# Minibinder variants against Euzebya NADH dehydrogenase

The target was NADH dehydrogenase from Euzebya, possibly a single domain of it.

Target sequence: MFRRRDPKTDVIRRLPAFADQSTRRVADASKVLDLVTVEAGHTLLTQGDLGHEFYLVVEGRARVERDGQVIAHISDGAVIGEMALVGAGRRNATVVAETEMVLATSTRPYFAGLVAEFPGFGRQVRQASEARTAVPA

Starting binder sequence: DEEFYKEQNKKYLKLLKKKPRYKKAYKAYKKLKKKLEKKVKKAGNAELEVFMVVLAGTLYITFYYFDFGAKDPAKAGEEYLIKVPLTEEDLKQ

Co-folded model of the target and the binder:
Amino acid sequence: MFRRRDPKTDVIRRLPAFADQSTRRVADASKVLDLVTVEAGHTLLTQGDLGHEFYLVVEGRARVERDGQVIAHISDGAVIGEMALVGAGRRNATVVAETEMVLATSTRPYFAGLVAEFPGFGRQVRQASEARTAVPA
Amino acid sequence: DEEFYKEQNKKYLKLLKKKPRYKKAYKAYKKLKKKLEKKVKKAGNAELEVFMVVLAGTLYITFYYFDFGAKDPAKAGEEYLIKVPLTEEDLKQ
């Protein structure tokens, strides 16, 4: 039986993207985010696919693969899938869960609004995008 | 859920058309939609998605244009945003 409190808002509050927001503002963000759990080995993004969703990592680790090679690892607090939503349209990498993961997710319809309404989310998206275009790791 | 967003678009388009206070926003929406639909036809292999969602009391109308035939894939996509603050009365719907 699910609890009457909104534990989703409590989880969302802990994400770096919303850490500087009041409880009311976090509740607003929570209304357009869903919490999901995925098993280790689950593919979150497939290289070449059109991008419709993004994820914020609440807990867990994932690997990033491009052209069959592991190029990065991501963990708690990271944003996943933002690049397809900021202009590229298609996933430029595959992302696979290495552990069980808890994720907050939403989709393209809400992405622009979240960037506009939540400065922490907007900064995280911008920083992730800039890192992609900076000196390769 | 595609069907959810289609229903949201219908709902908010009806609101924008009906209420005089949103006349400028509706006009901006129509003008931008027409411009981008022409751009899709000229490109030959492009798509346009439009979403209308409410977040924190504001209606966000977002256009996503993507040219699958673009020579530079990194510049294939464009995003356009119209922000429409809604009254408390209209948010209750």

All structures and binding outcomes here were predicted by computation, and none was measured.

Variant 1. The binder received Tyr5→Ile, Leu55→Met and Gly77→Tyr. Tyr5, in its first helix, had rested on target Pro109 and Tyr110. On its strands, Leu55 had contacted target Val32, Gly113, Leu114, Glu117 and Phe118, and Gly77 had formed a backbone hydrogen bond with target Gly87. Predicted engagement was greatly reduced relative to the starting design. Ile5 lost target Tyr110, Met55 gained it but lost Glu117, and Tyr77 lay along the target's Leu85–Ala88 stretch without the Gly87 bond. Any of these losses could have mattered.

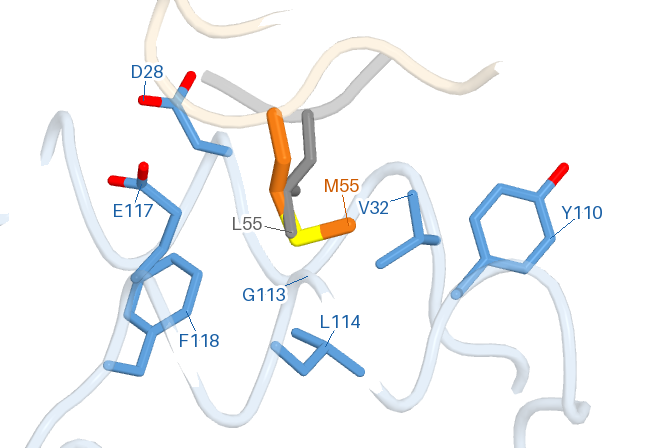
Leu55→Met near target Val32, Tyr110, Leu114 and Glu117, with the old side chain gray, the new one orange and target residues blue. Here and below, any dashes link polar atoms that lie close in one sampled model; the description keeps to bonds found in a majority of the models.

Variant 2. The swaps were Phe51→Ile, Tyr60→Gln and Ala76→Leu. Phe51, on the first strand, had touched target Pro109, and loop residue Ala76 had grazed target Gly87. Tyr60, on the second strand, had covered target Gly113, Ala116 and Glu117, hydrogen-bonding to the last. Modelling suggested much poorer binding, with no reliable placement of the binder. Losing Tyr60's broad ring was one plausible cause.

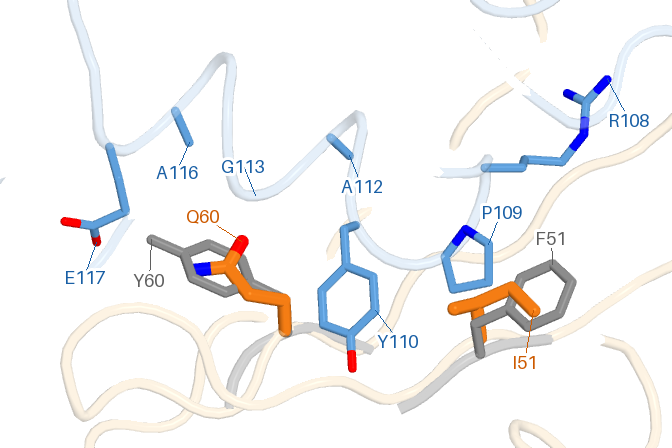
Tyr60→Gln and Phe51→Ile overlaid on the earlier pose, near target Pro109, Gly113, Ala116 and Glu117.

Variant 3. This variant combined Tyr5→Met, Val53→Ile and Glu79→Arg. Tyr5 and first-strand Val53 had shared target Pro109 and Tyr110, while third-strand Glu79 had brushed target Phe111 and Ala112. The swaps were predicted to make the binder less potent. Met5 and Ile53 kept the same partners, Arg79 made only slight contact, and binder Ala56 left target Asp28. These small shifts did not clearly explain the decline.

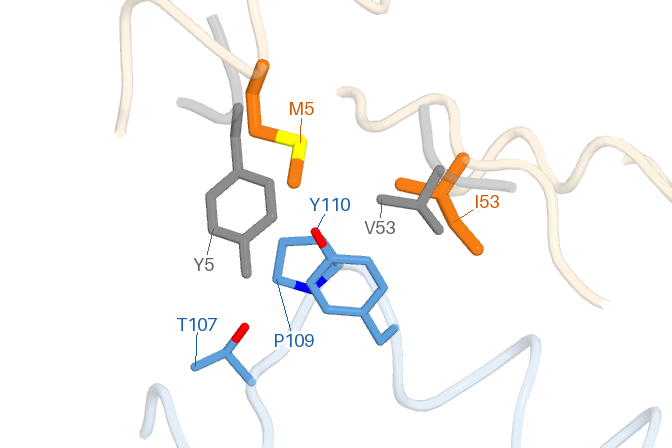
Tyr5→Met and Val53→Ile beside target Thr107, Pro109 and Tyr110.

Variant 4. Ala56→Ser, Thr62→Asn and Gly77→Ser were made together. Loop residue Ala56 had sat against target Asp28 and Glu117, second-strand Thr62 had skimmed target Ala112, and Gly77 had bonded to target Gly87. The computed effect on engagement was a large reduction. Ser56 hydrogen-bonded to target Arg25 and Asp28, and Asn62 to the target's Pro109 backbone, but Ser77 lost the Gly87 bond. The new bonds may not have repaid the cost of taking polar groups out of water.

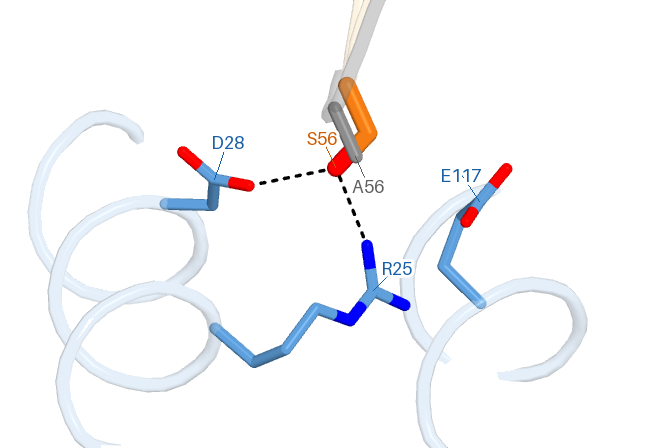
Ala56→Ser near target Arg25, Asp28 and Glu117.

Variant 5. Gly77→Ala alone added a methyl group where the binder's backbone had bonded to target Gly87. The prediction pointed to far poorer binding and gave no dependable pose. With these neighbors, the close backbone approach may have left little room for a side chain.

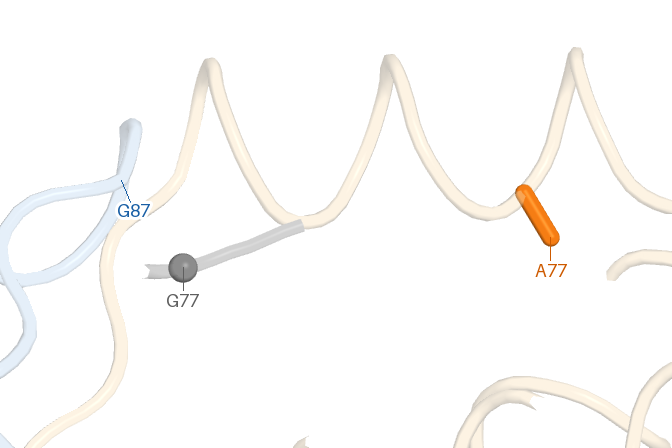
Gly77→Ala overlaid on the earlier pose, next to target Gly87.

Variant 6. Gly77→Ala was joined by Leu55→Ile and Ala76→Gly. Leu55 had occupied the target patch around Val32 and Leu114, and Ala76 and Gly77 had faced target Gly87. The binder was predicted to be more potent, and this became the best design so far, with all three swaps carried forward. Ile55 traded target Phe118 for Tyr110, Gly76 made no lasting contact, Ala77 rested on target Ala88, and binder Phe68 left target Leu50. Since Ala77 had fared badly alone, a flexible Gly76 or the reshaped contact at 55 probably helped accommodate it.

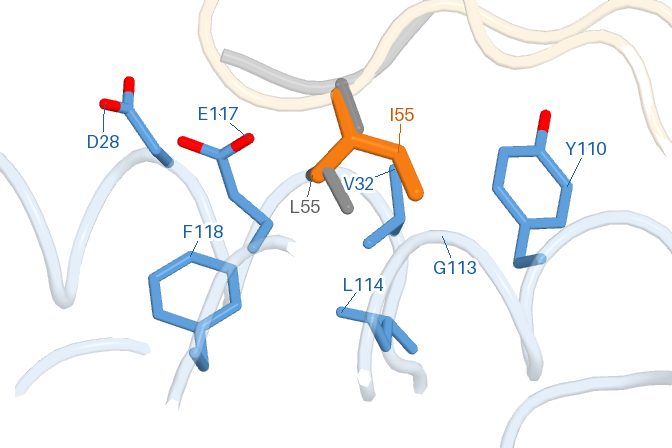
Leu55→Ile among target Val32, Tyr110, Leu114, Glu117 and Phe118.

Variant 7. Val54→Asn and Ile55→Ala altered the first strand. Val54 had only grazed target Val32 and Tyr110, whereas Ile55 had pressed against both, along with Gly113, Leu114 and Glu117. Predicted engagement fell far below the best design so far, and no trustworthy complex emerged. Alanine probably left this largely nonpolar patch unfilled, though Asn54 could also have weakened the strand.

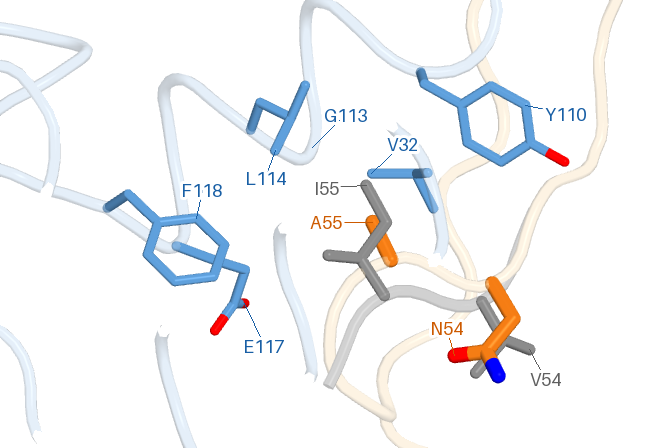
Ile55→Ala and Val54→Asn near target Val32, Tyr110 and Leu114.

Variant 8. The swaps were Val53→Pro and Phe66→Tyr. Val53 had contacted target Pro109 and Tyr110, and second-strand Phe66 had lightly touched target Ala88 and Gly89. Modelling suggested essentially unchanged binding, and neither swap was kept. Pro53 retained only target Tyr110, while Tyr66 lay on target Gly87 and Ala88 and hydrogen-bonded to Arg108. Binder Tyr64 gained target Ala112, and Ala77 lost target Ala88. Gains and losses may have cancelled.

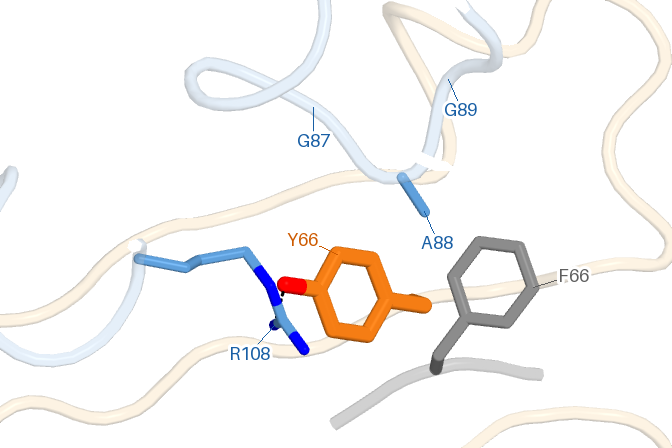
Phe66→Tyr near target Gly87, Ala88, Gly89 and Arg108.

Variant 9. Phe51→Asp was paired with Tyr64→Trp. Phe51 had touched target Pro109, and second-strand Tyr64 had leaned on target Arg108 and hydrogen-bonded to its backbone. The pair was predicted to increase potency, and both were carried forward in the new best design so far. Asp51 still touched target Pro109, and Trp64 gave up the bond but spanned target Leu85 and Arg108. Binder Tyr5 gained a hydrogen bond to target Thr107, and Phe66 reached target Leu50. A larger ring and a negative charge near the arginine could each have helped.

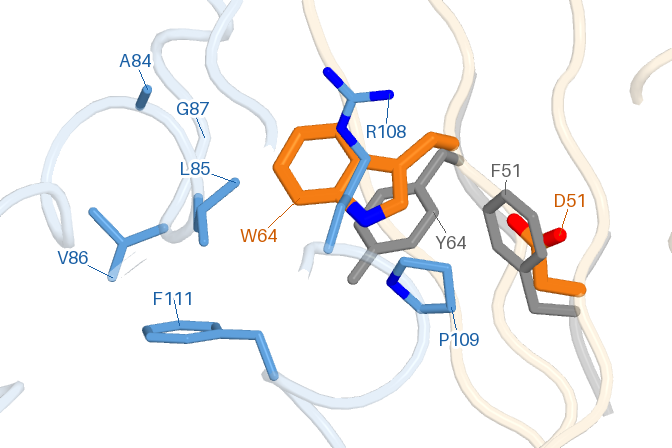
Tyr64→Trp and Phe51→Asp near target Leu85, Arg108 and Pro109.

Variant 10. This variant carried Lys33→Leu, Pro73→Glu and Lys83→Ala. Lys33, in the second helix, had made no persistent target contact, loop residue Pro73 had brushed target Ala88, and third-strand Lys83 had brushed target Glu117. Computed engagement was comparable to the best design so far, which was retained. Glu73 still grazed target Ala88 and the others made no stable contact, consistent with peripheral positions.

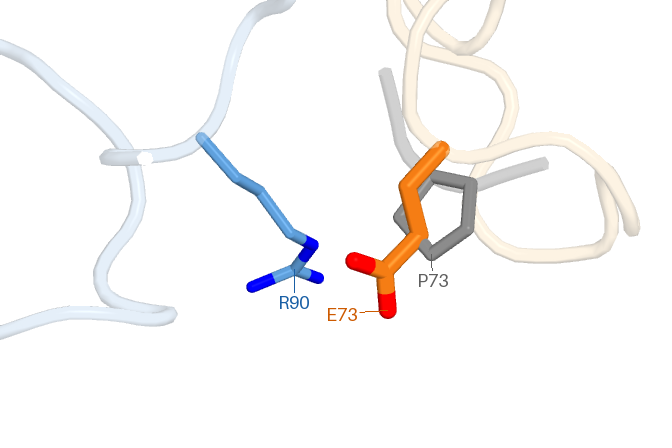
Pro73→Glu near target Arg90.

Variant 11. Tyr5→His was combined with Pro73→Ile. Tyr5 had bonded to target Thr107 while covering Pro109 and Tyr110, and Pro73 had just reached target Ala88. The prediction indicated much poorer binding. His5 kept the packing without the bond, Ile73 made no lasting contact, and binder Ile55 slipped off target Val32. These changes alone did not readily explain so large a drop.

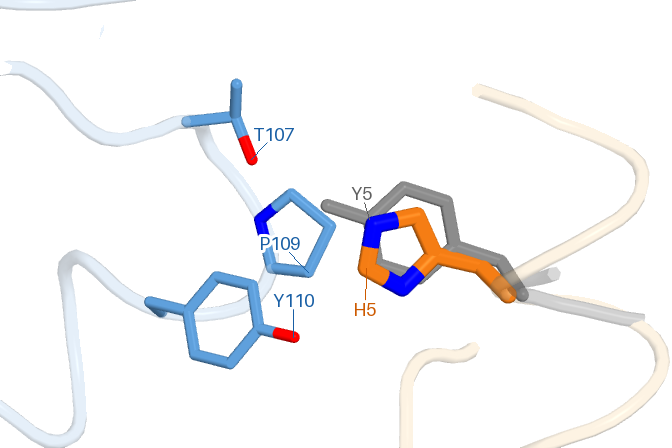
Tyr5→His beside target Thr107, Pro109 and Tyr110.

Variant 12. Tyr5→His was tried with Asp51→Tyr and Thr62→Ser. All three old residues had met target Pro109, Thr62 only faintly, and Tyr5 had also engaged target Thr107 and Tyr110. The binder was predicted to be about equally potent, and the swaps were not kept. The target Thr107 bond and Val32 contact were lost again, but Tyr51 stacked against target Arg108 and Pro109, and binder Ala77 formed a backbone bond with target Gly87. These gains may have compensated, or Ile73 may have been the liability in variant 11.

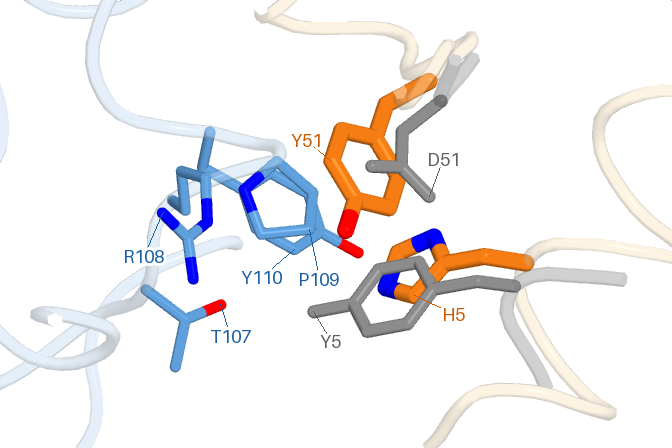
Tyr5→His and Asp51→Tyr along target Thr107, Arg108, Pro109 and Tyr110.

Variant 13. The swaps were Glu49→Tyr, Ala56→Tyr and Phe66→Trp. First-strand Glu49 had formed a salt bridge with target Arg108, Ala56 had touched target Asp28, and Phe66 had contacted target Leu50 and Arg108. Predicted engagement was sharply reduced. Tyr49 and Trp66 both reached target His52, Tyr56 spread onto target Arg25 and Glu117, and binder Asp51 took over the salt bridge. Binder Ile55 lost target Val32. The bulky rings added contacts but may have disturbed the overall fit.

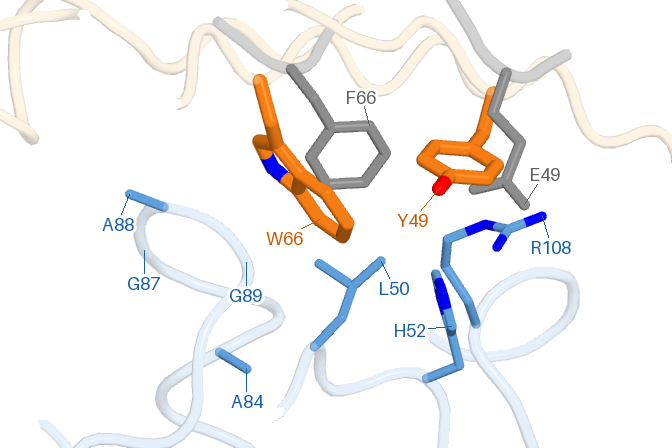
Phe66→Trp and Glu49→Tyr near target Leu50, His52, Ala88 and Arg108.

Variant 14. Glu49→Asp, Ala56→Val and Glu79→Arg were introduced together. Glu49 had paired with target Arg108, Ala56 had met target Asp28, and Glu79 had skimmed target Leu85 and Ala112. Modelling suggested far poorer binding and could not place the binder reliably. A shorter acid, a branched loop residue and a long positive side chain were all possible causes.

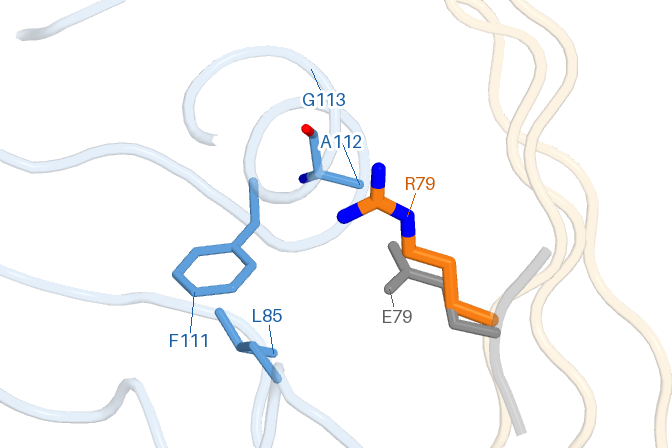
Glu79→Arg overlaid on the earlier pose, near target Leu85, Phe111 and Ala112.

Variant 15. This variant had Ile55→Lys, Phe66→Tyr and Ala74→Leu. Ile55 had filled the target's Val32–Leu114 patch, Phe66 had touched target Leu50 and Arg108, and loop residue Ala74 had grazed target Gly87 and Ala88. The binder was predicted to be much less potent, with no credible pose. Because Tyr66 had been tolerated in variant 8, a charge in the nonpolar patch was the likelier cause, although Leu74 was not excluded.

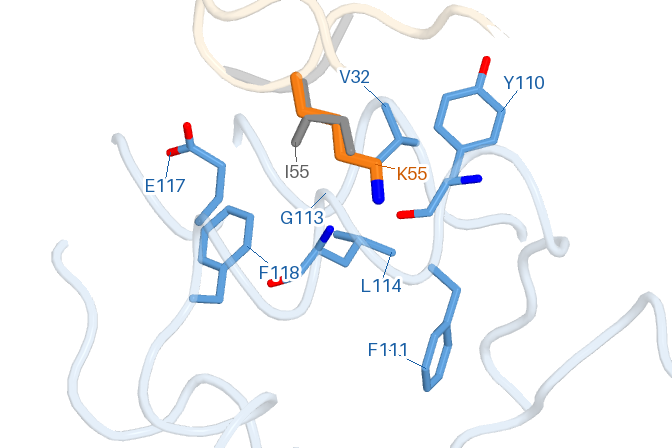
Ile55→Lys overlaid on the earlier pose, among target Val32, Tyr110, Leu114 and Glu117.

Variant 16. Glu79→Gln alone replaced an acid that had only brushed target Leu85 and Ala112. Computed engagement improved, and the swap was carried forward in the new best design so far. Gln79 hydrogen-bonded to the target's Leu85 backbone. Its amide can donate a hydrogen bond where charged glutamate cannot, and its neutrality probably suited a site where arginine had appeared only in poorer variants.

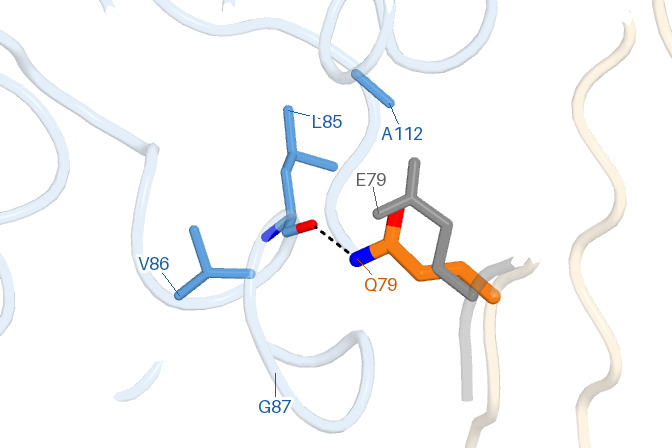
Glu79→Gln near target Leu85, Val86, Gly87 and Ala112.

Variant 17. Glu49→Gln alone neutralized the salt-bridge partner of target Arg108. The prediction suggested little change in binding, and Glu49 was retained. Gln49 hydrogen-bonded to the same arginine, so a polar partner of this length appeared sufficient without the charge.

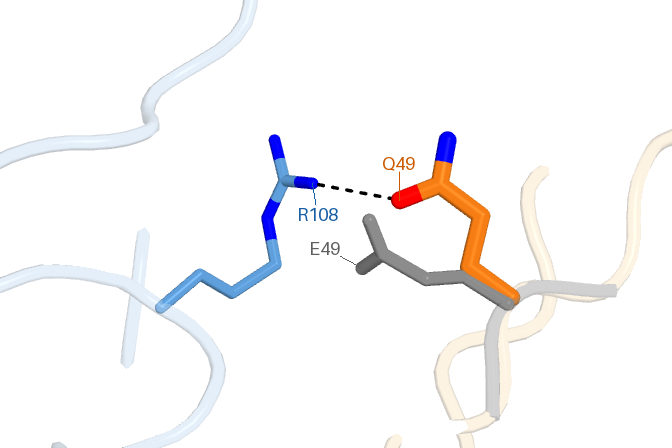
Glu49→Gln beside target Arg108.

Variant 18. Tyr5→His was paired with Ile55→Phe. Tyr5 had engaged target Thr107, Pro109 and Tyr110, and Ile55 had sat among target Val32, Tyr110 and Leu114. Predicted potency was far lower. His5 lacked the Thr107 bond, and Phe55 left target Tyr110 while reaching Asp28, Ala29 and Phe118. Binder Ala56 lost target Asp28, and Gln79 lost its bond to target Leu85. The larger ring may have displaced the sheet, though His5 could have contributed.

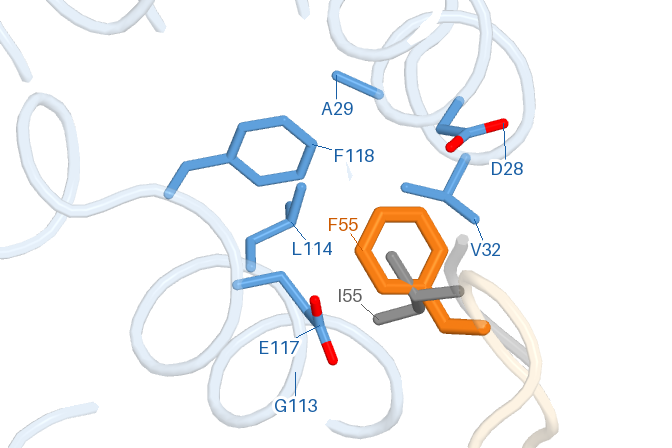
Ile55→Phe among target Asp28, Ala29, Val32, Leu114 and Phe118.

Variant 19. The swaps were Phe66→Glu and Lys83→Trp. Phe66 had lain against target Leu50 and Arg108, and Lys83 had grazed target Glu117. Predicted engagement was greatly reduced, and the binder's position was uncertain. Glutamate probably could not replace the ring's packing despite the nearby arginine, though bulky Trp83 may also have interfered.

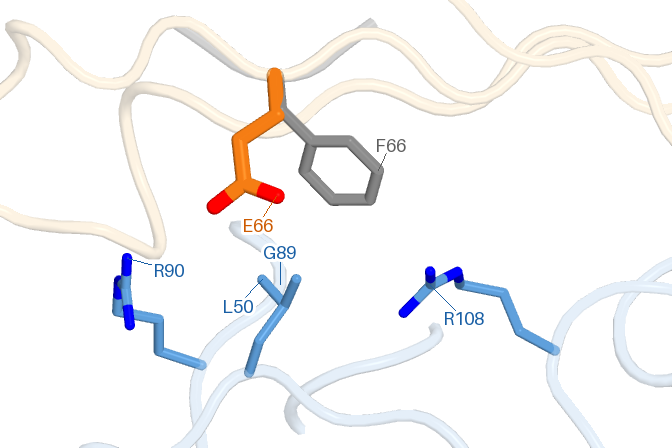
Phe66→Glu overlaid on the earlier pose, near target Leu50, Arg90 and Arg108.

The overall best was variant 16, carrying Phe51→Asp, Leu55→Ile, Tyr64→Trp, Ala76→Gly, Gly77→Ala and Glu79→Gln. It was predicted to bind far better than the starting design, with a confidently modelled interface.

Final binder sequence: DEEFYKEQNKKYLKLLKKKPRYKKAYKAYKKLKKKLEKKVKKAGNAELEVDMVVIAGTLYITFWYFDFGAKDPAKGAEQYLIKVPLTEEDLKQ

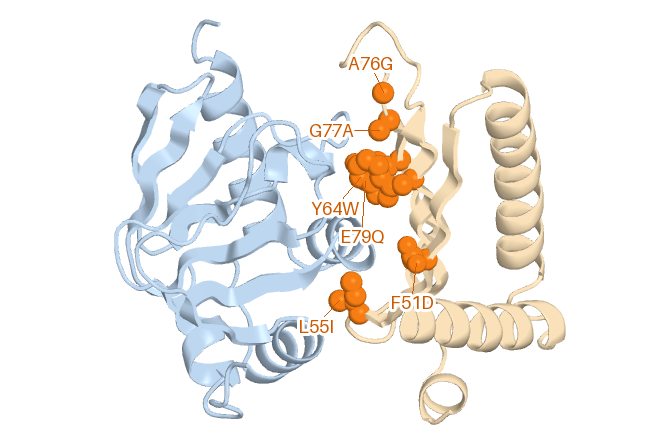
The final complex, with the target pale blue, the binder pale orange and side chains differing from the start as orange spheres.

Against this target, the predictions favored close packing along its Arg108–Glu117 helix. The binder supplied Tyr5 and Val53 over target Pro109 and Tyr110, Tyr60 over Gly113, Ala116 and Glu117, and Leu81 on Ala112. Binder position 55 appeared to need a medium, branched aliphatic side chain for the target's Val32–Leu114 patch, with a small alanine beside it at 56.

Around target Arg108, the predictions favored aromatic rings at binder positions 64 and 66 and glutamate or glutamine at 49, while 51 tolerated aspartate or an aromatic. Along the target's Leu85–Ala88 stretch, they favored a neutral hydrogen-bond donor at binder position 79 and small residues at 76 and 77, with Ala77 faring well only alongside Gly76 and Ile55.

They argued against a tiny, charged or aromatic residue at 55, anything larger than alanine at 56, arginine at 79, and losing the ring at 60 or 66. These cautions came from combined swaps and remained inferences, and extra contacts alone did not ensure better predicted binding.